The target is a bacterial type 11 methyltransferase.

Target sequence: MGFYDDQVLPRFTNVALGKPMEPTRARVAEGLSGEVLEIGFGSGRNLPHLSPAVTRLLAVEPAAVGRRLAASRIAATPILVEFVGQDGQQLALPDASVDHVLVTWTLCTIPEVERALDETRRVLRPGGTLRFVEHGRSTNARVAQWQDRLTPIWGKLFGGCHLNRPVDKLIENAGLTLDTVRTYRMGRPEMFAFAYEGSASKQD

Starting nanobody, numbered sequentially along the chain: QVQLVESGGGLVQAGGSLRLSCAASGFTDDGLNMYWYRQAPGKEREWVAAIIEELRSPEYADSVKGRFTISRDNAKNTVYLQMNSLKPEDTAVYYCYVFDWIEYWGQGTQVTVSA

Co-folded model of the target and the binder:
Amino acid sequence: MGFYDDQVLPRFTNVALGKPMEPTRARVAEGLSGEVLEIGFGSGRNLPHLSPAVTRLLAVEPAAVGRRLAASRIAATPILVEFVGQDGQQLALPDASVDHVLVTWTLCTIPEVERALDETRRVLRPGGTLRFVEHGRSTNARVAQWQDRLTPIWGKLFGGCHLNRPVDKLIENAGLTLDTVRTYRMGRPEMFAFAYEGSASKQD
Amino acid sequence: QVQLVESGGGLVQAGGSLRLSCAASGFTDDGLNMYWYRQAPGKEREWVAAIIEELRSPEYADSVKGRFTISRDNAKNTVYLQMNSLKPEDTAVYYCYVFDWIEYWGQGTQVTVSA
Repeated sequence: MGFYDDQVLPRFTNVALGKPMEPTRARVAEGLSGEVLEIGFGSGRNLPHLSPAVTRLLAVEPAAVGRRLAASRIAATPILVEFVGQDGQQLALPDASVDHVLVTWTLCTIPEVERALDETRRVLRPGGTLRFVEHGRSTNARVAQWQDRLTPIWGKLFGGCHLNRPVDKLIENAGLTLDTVRTYRMGRPEMFAFAYEGSASKQD
Repeated sequence: QVQLVESGGGLVQAGGSLRLSCAASGFTDDGLNMYWYRQAPGKEREWVAAIIEELRSPEYADSVKGRFTISRDNAKNTVYLQMNSLKPEDTAVYYCYVFDWIEYWGQGTQVTVSA
């Protein structure tokens, strides 16, 4: 259990969400500035896509192997990277302390996803944004049915990942305003690779 | 049997242009995301450009936006990278890349931009 979560899953994720996803990472990182919180830092694949306008990256990452795999990317960036915890469900950060929150393929694995989104909203400054690309529930009913059936098995194999989360609704229910949202298939088969990509903001 | 073959590299002066080609074979007819990566000496491979089939738009790394154009000839199953306004920092081996259940790389083509 601990070996899989600490050694195997981060290495597999690094390969599987690696090079095919670079264009997507470039899109979701575009225009970020100031202080950015990344929940699910992983091996740091978003770092090359962050503008010099980002002054600090505050990173949440539970897996020690992910942090080790990120070492060269951290060394190569002029951005100050600070690890601030392992748990996105309880952030050791003050209210209204970051300009943006960046999440990529992380919300599906957080057990209490509503709590993580509440924490996201709490730490965002007024007018601050959540930038996301996430695996979630397909808009095709037959695919969504398969996602429901497979989620228990998938969760056991992939660190608690839920295939069937309605990412847009979860974000709205947390009190964030969706500014943009796009859904698409990011790979095949769709039931493992349906994406929600966009931006949401914290109103006053 | 999947194969990717790059061509079109060479030596060019700064400000010049080159057009790279990637001929792909052995893939299905469903359309593929196709990528250009490059690797300068002593550096990791870095993403340059892509055609993402589902989004039907070309995508570019910031370092090449406005200078490089990716395009696709479906009749020849070939992807091109038109590189204009070349700079010495564009010097690298350029690789064609596809992910279709596993990673597929071409052998690479050398681009050298002299000052």

All structures and binding effects described here are computed predictions, and none has been measured.

Adding p.Tyr97Asn + p.Phe99Glu to the binder should make binding much weaker. In the starting design, the first parent, both CDR3 rings rest against the target's Pro20, and Tyr97 also meets its Lys19. The mutant cannot be placed reliably, perhaps because polar side chains make poor cover for a nonpolar proline ring.

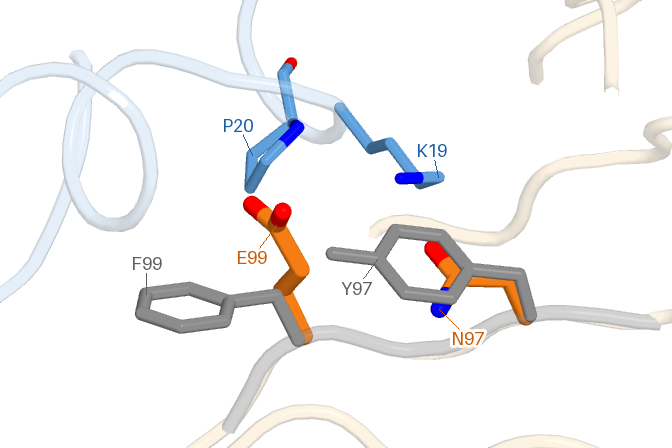
The p.Tyr97Asn + p.Phe99Glu mutant is overlaid on the parent's pose near Lys19 and Pro20, with old side chains gray, new ones orange and target residues blue. In every panel, a dashed line is a polar contact in that particular model; the description keeps to bonds found in a majority of the models.

Following p.Leu32Asp + p.Glu54Asp + p.Trp101Phe, the modelled complex shows greatly impaired binding. In the parent, Leu32 grazes the target's Arg188, Glu54 forms a salt bridge with its Arg185, and Trp101 lies against its Pro189. No trustworthy structure emerges to show which change does the damage.

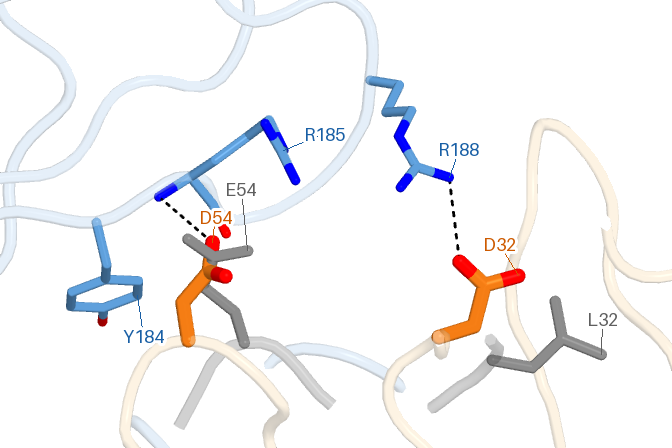
Substitutions p.Leu32Asp + p.Glu54Asp with target Tyr184, Arg185 and Arg188.

The p.Gly31Asp + p.Glu53Trp + p.Trp101Phe mutant is predicted to bind more tightly than the parent, and replaces it. Gly31 and Glu53 had no steady contacts. Now Asp31 in CDR1 pairs with the target's Arg185 and Arg188, Trp53 brushes Arg185, and Phe101 trades the target's Pro189 for its Phe12. The binder's Asp29 also takes over the Arg188 salt bridge from Asp30. Extra acid beside these arginines plausibly helps, though no substitution can be credited alone.

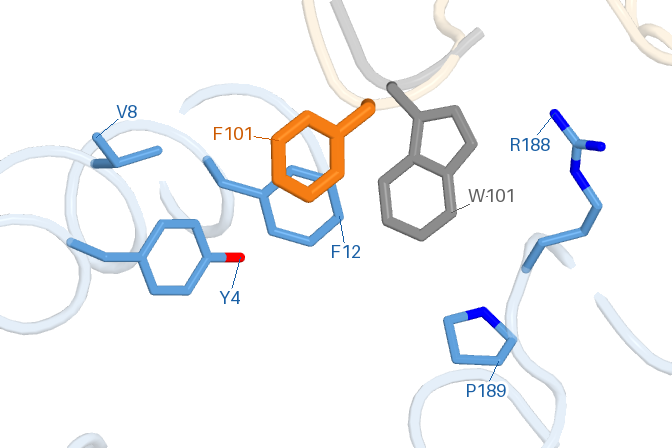
Substitution p.Trp101Phe with target Phe12, Arg188 and Pro189.

Placed in the new parent, p.Trp53Glu + p.Phe99Asp + p.Phe101Trp shifts predicted binding sharply for the worse, leaving no dependable pose. Positions 53 and 101 merely return to their starting residues, so suspicion falls on Asp99. It puts a charge where phenylalanine covered the target's nonpolar Val15, Ala16 and Pro20.

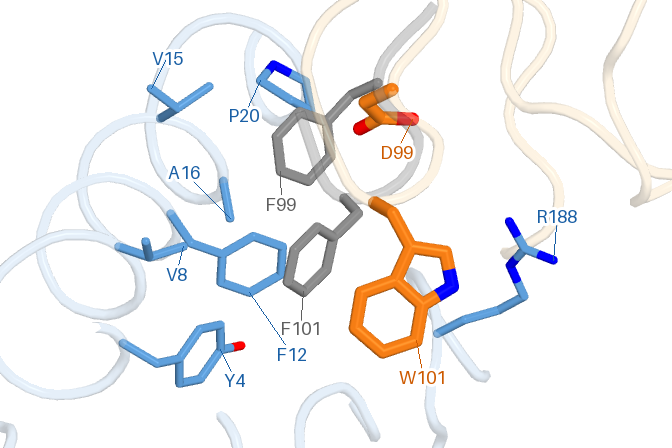
Substitutions p.Phe99Asp + p.Phe101Trp overlaid on the parent's pose, near target Phe12, Val15, Ala16 and Pro20.

Adding p.Asp31Glu + p.Tyr35Asn + p.Leu55Gly should weaken binding greatly. The parent's Tyr35 hydrogen-bonds to the backbone of target Pro20 and touches both Pro20 and Pro23, while Leu55 sits against target Arg182 and Tyr184. Glu31 keeps its charge, but the other substitutions remove much contact surface, which may be why the complex becomes uncertain.

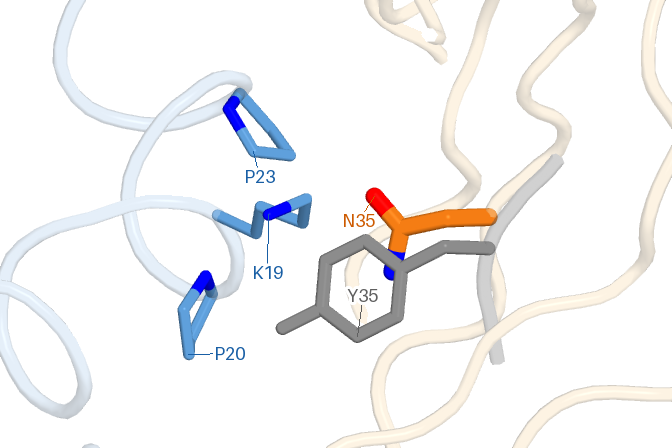
Substitution p.Tyr35Asn with target Lys19, Pro20 and Pro23.

After p.Ala50Phe + p.Phe99Trp + p.Phe101Ala, the computed complex shows severely impaired binding and no reliable arrangement. Larger side chains at 50 and 99 could crowd the target's Pro23 and Pro20, respectively. Alanine at 101 also removes the ring that met its Phe12.

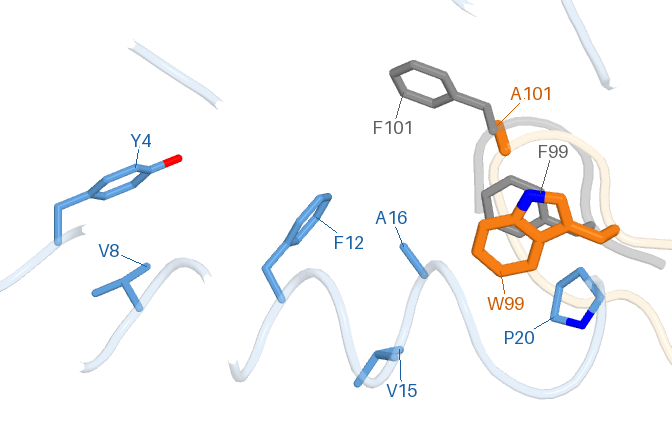
Substitutions p.Phe99Trp + p.Phe101Ala with target Phe12, Val15, Ala16 and Pro20.

The p.Asp29Pro + p.Phe101Val + p.Glu103Asp mutant is expected to bind far less tightly than the parent. Proline cannot keep Asp29's salt bridge to target Arg188, and the side chains that reached target Phe12 and Val15 both shrink. Without a credible pose, these remain possible causes only.

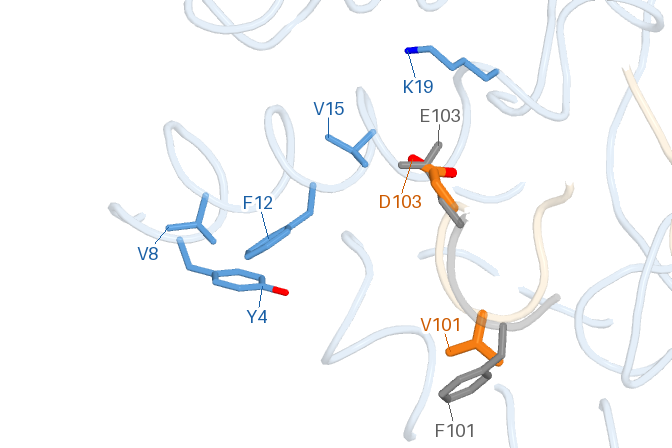
Substitutions p.Phe101Val + p.Glu103Asp with target Phe12, Val15 and Lys19.

Introducing p.Asp31Trp + p.Leu55Tyr + p.Glu59Asp shifts predicted binding favorably, and this mutant becomes the parent. Trp31 gives up the salt bridges to lie against target Gly187 and Arg188. In CDR2, Tyr55 keeps leucine's contacts and adds hydrogen bonds to target Arg27 and, through its backbone, Arg182. Asp59 retains glutamate's contact with target Pro23 and its salt bridge to Arg27.

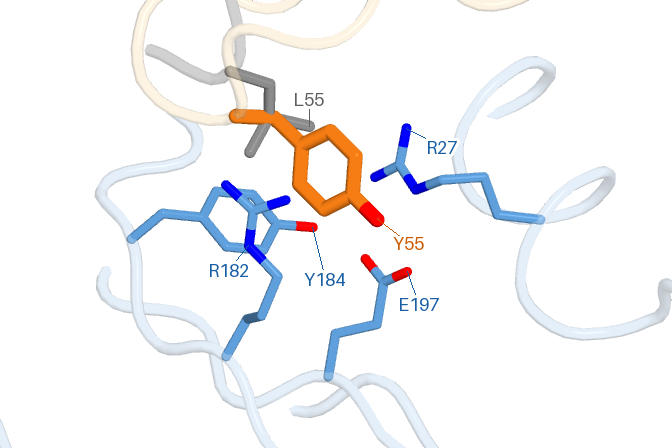
Substitution p.Leu55Tyr with target Arg27, Arg182 and Tyr184.

Adding p.Thr28Asp + p.Tyr35Ser + p.Phe101Ile should make binding far weaker. In this parent, Thr28 hydrogen-bonds to target Arg188, which Phe101 only skims. The mutant's placement is unresolved, but serine is probably too short to replace Tyr35's hydrogen bond and its cover over the target prolines.

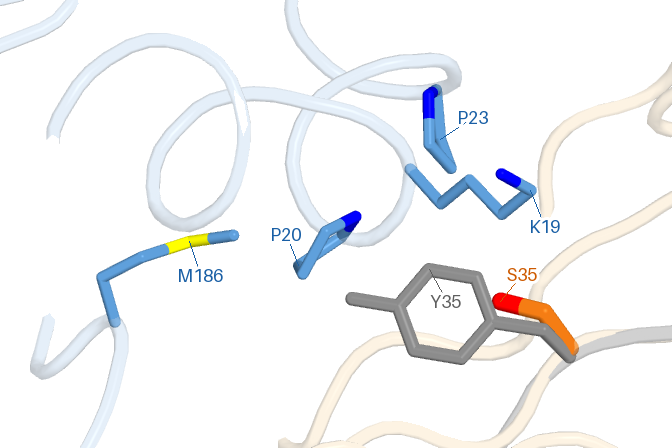
Substitution p.Tyr35Ser overlaid on the parent's pose, near target Pro20 and Pro23.

Following p.Asn33Phe + p.Tyr35His + p.Ile52Glu, the model shows greatly impaired binding and no settled pose. Phenylalanine cannot reproduce Asn33's hydrogen bond to the backbone of target Met186, and Glu52 brings a charge where isoleucine touched that methionine. Histidine keeps a ring at 35 but has less reach than tyrosine.

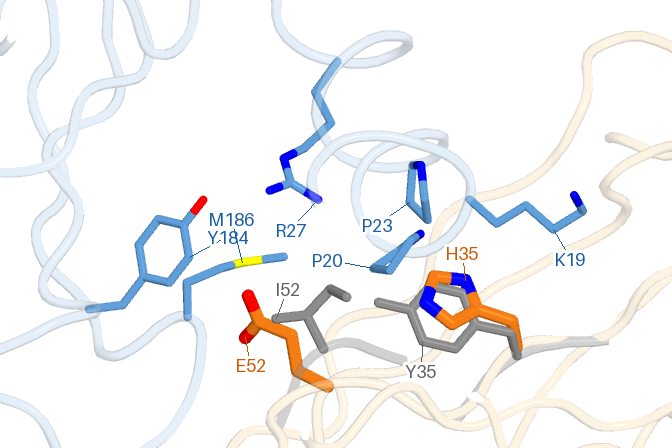
Substitutions p.Tyr35His + p.Ile52Glu overlaid on the parent's pose, near target Pro20, Pro23 and Met186.

The p.Tyr55His + p.Ser57Ala + p.Tyr97Ser mutant is predicted to bind much less tightly than the parent, with no clear placement. Ser57 hardly meets target Arg182, so the tyrosines seem the likelier losses. His55 may fall short of target Arg27, and Ser97 has no ring to lay against target Lys19 and Pro20.

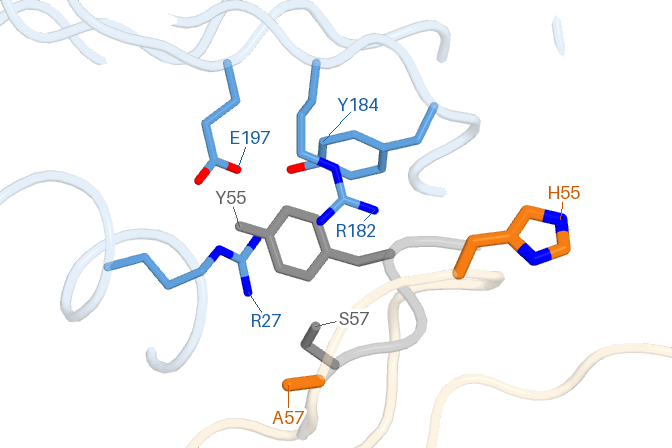
Substitutions p.Tyr55His + p.Ser57Ala overlaid on the parent's pose, near target Arg27, Arg182 and Tyr184.

Placing p.Trp31Asp + p.Tyr55Leu in the parent improves predicted binding, and both substitutions are carried forward. Asp31 regains its salt bridges to target Arg185 and Arg188, while Leu55 loses tyrosine's hydrogen bonds but stays against target Arg182 and Tyr184.

These reversions leave p.Glu59Asp as the only difference from the parent that preceded p.Asp31Trp + p.Leu55Tyr + p.Glu59Asp. The shorter acid therefore appears responsible for that earlier gain, although its unchanged partners do not explain why.

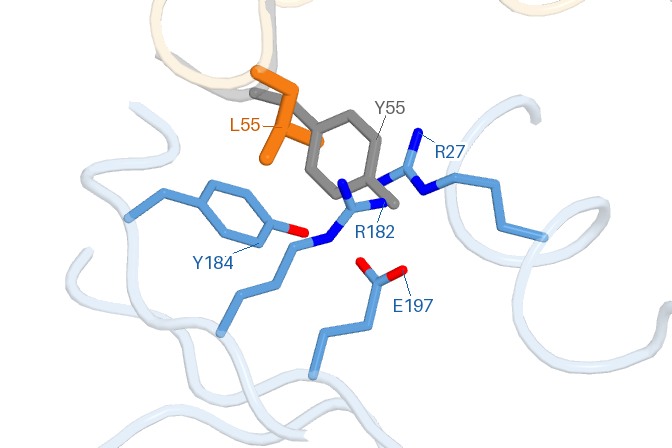
Substitution p.Tyr55Leu with target Arg27, Arg182 and Tyr184.

Adding p.Leu32Phe + p.Phe99Leu should make binding much weaker. Phe32 loses leucine's faint touch on target Arg188, and the binder's Glu54 is less snug against target Arg185. Yet Leu99 keeps target Pro20 and adds Val15 and Gly187, and CDR1 gains hydrogen bonds to Arg185. The contacts do not account for so large a drop.

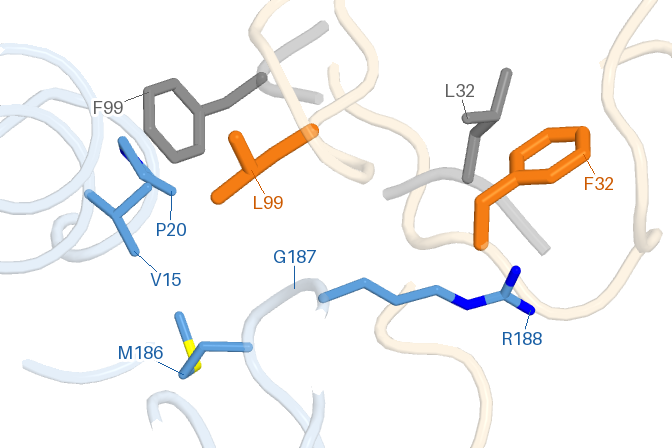
Substitutions p.Leu32Phe + p.Phe99Leu with target Val15, Pro20, Gly187 and Arg188.

With p.Glu54Gly + p.Pro58Ser, the modelled complex shows essentially unchanged binding, and the parent stays. Gly54 gives up a salt bridge and a hydrogen bond to target Arg185, while position 58 has no steady contact either way. The binder's Trp53 and Asp31 engage Arg185 more closely, which may compensate.

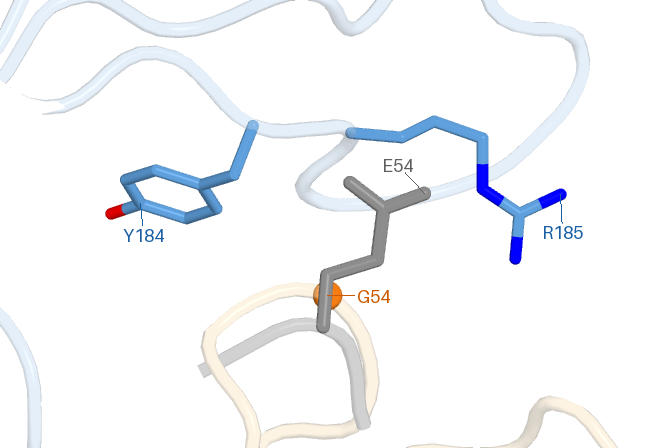
Substitution p.Glu54Gly with target Tyr184 and Arg185.

The p.Asp59Glu + p.Phe99Val mutant is expected to bind far less tightly than the parent, and has no reliable pose. Glu59 paired with target Arg27 in earlier designs, so it seems unlikely to be the whole cause. Valine may be too small to replace Phe99 against target Pro20.

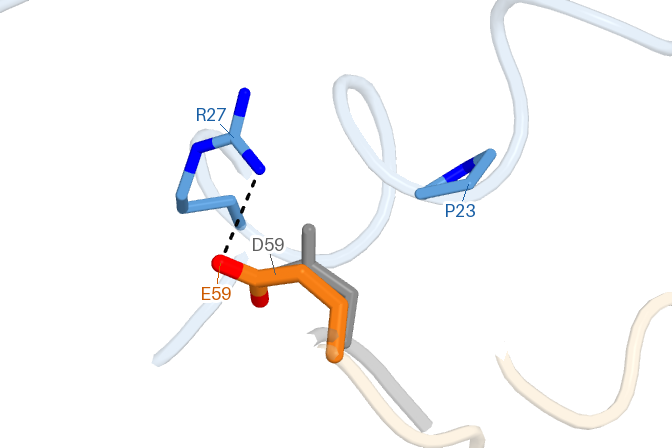
Substitution p.Asp59Glu with target Pro23 and Arg27.

Introducing p.Asp59Glu + p.Glu103Gly shifts predicted binding strongly for the worse. The parent's Glu103 only grazes target Lys19, and the mutant's pose is too uncertain to interpret. Glycine might loosen CDR3, adding to the cost of lengthening the acid at 59.

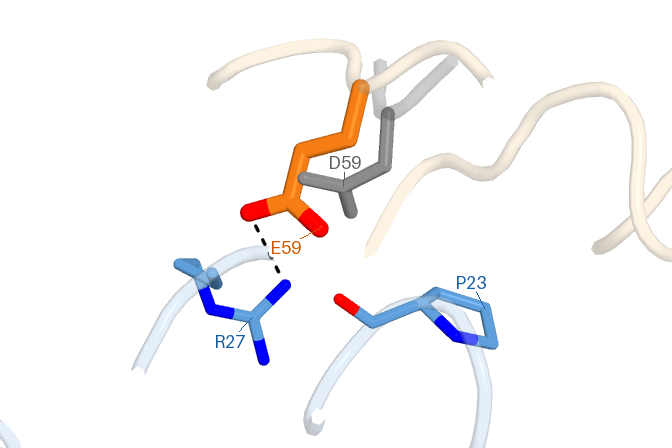
Substitution p.Asp59Glu beside target Pro23 and Arg27.

Adding p.Asp59Glu + p.Phe99Tyr + p.Ile102Phe should greatly weaken binding, and no convincing complex forms. Beyond undoing Asp59, it adds a hydroxyl to the ring on target Pro20 and enlarges a CDR3 residue with no steady target contact. Any of these could contribute.

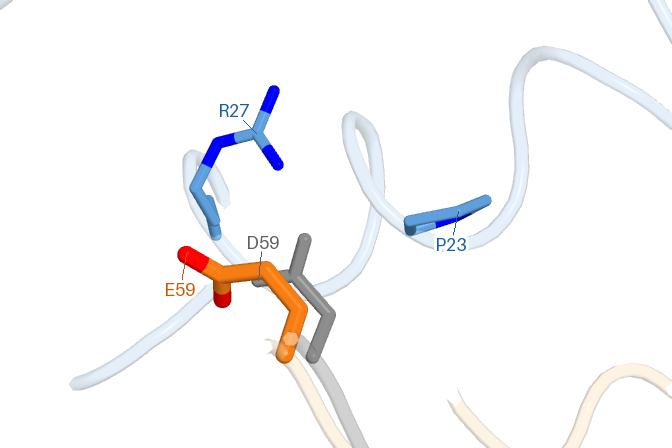
Substitution p.Asp59Glu near target Pro23 and Arg27.

Following p.Leu55Asp + p.Asp59Asn + p.Tyr97Met, the computed complex shows severely impaired binding and no dependable pose. Asn59 lacks the charge for a salt bridge to target Arg27. Asp55 removes nonpolar surface from beside target Tyr184, and Met97 removes the ring against its Lys19 and Pro20.

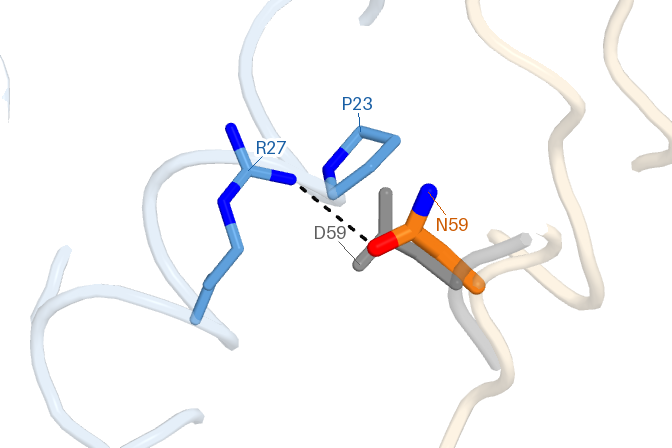
Substitution p.Asp59Asn with target Pro23 and Arg27.

The best design overall carries p.Gly31Asp + p.Glu53Trp + p.Glu59Asp + p.Trp101Phe. It is predicted to bind far more tightly than the starting nanobody, with a confidently modelled interface.

Final sequence: QVQLVESGGGLVQAGGSLRLSCAASGFTDDDLNMYWYRQAPGKEREWVAAIIWELRSPDYADSVKGRFTISRDNAKNTVYLQMNSLKPEDTAVYYCYVFDFIEYWGQGTQVTVSA

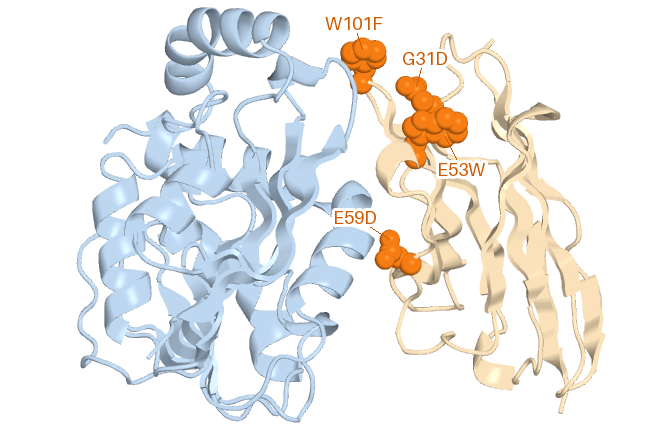
The whole final complex, with the target pale blue, the binder pale orange and side chains that differ from the start as orange spheres.

The predictions favor a binder that covers the target's helical patch around Lys19, Pro20 and Pro23 with aromatic side chains. Tyr35, Tyr97 and Phe99 do this alongside the framework's Tyr37, Trp47 and Trp105, with a small Ala50 beside them. The binder's Tyr35, Tyr37 and Asn33 also hydrogen-bond to the target backbone.

The target's arginines favor acids: binder Asp29, Asp31 and Asp100 at Arg188, Asp31 also at Arg185, and aspartate over glutamate at 59, facing Arg27. The binder's Glu54 appears dispensable. Leu55 suits target Arg182 and Tyr184, and Phe101 finishes against target Arg188 and Pro189.

The models argue against replacing the binder's rings at 35, 97 and 99, or putting a nonaromatic residue at 101. Every such mutant fares much worse, although each carries other substitutions that may share the blame.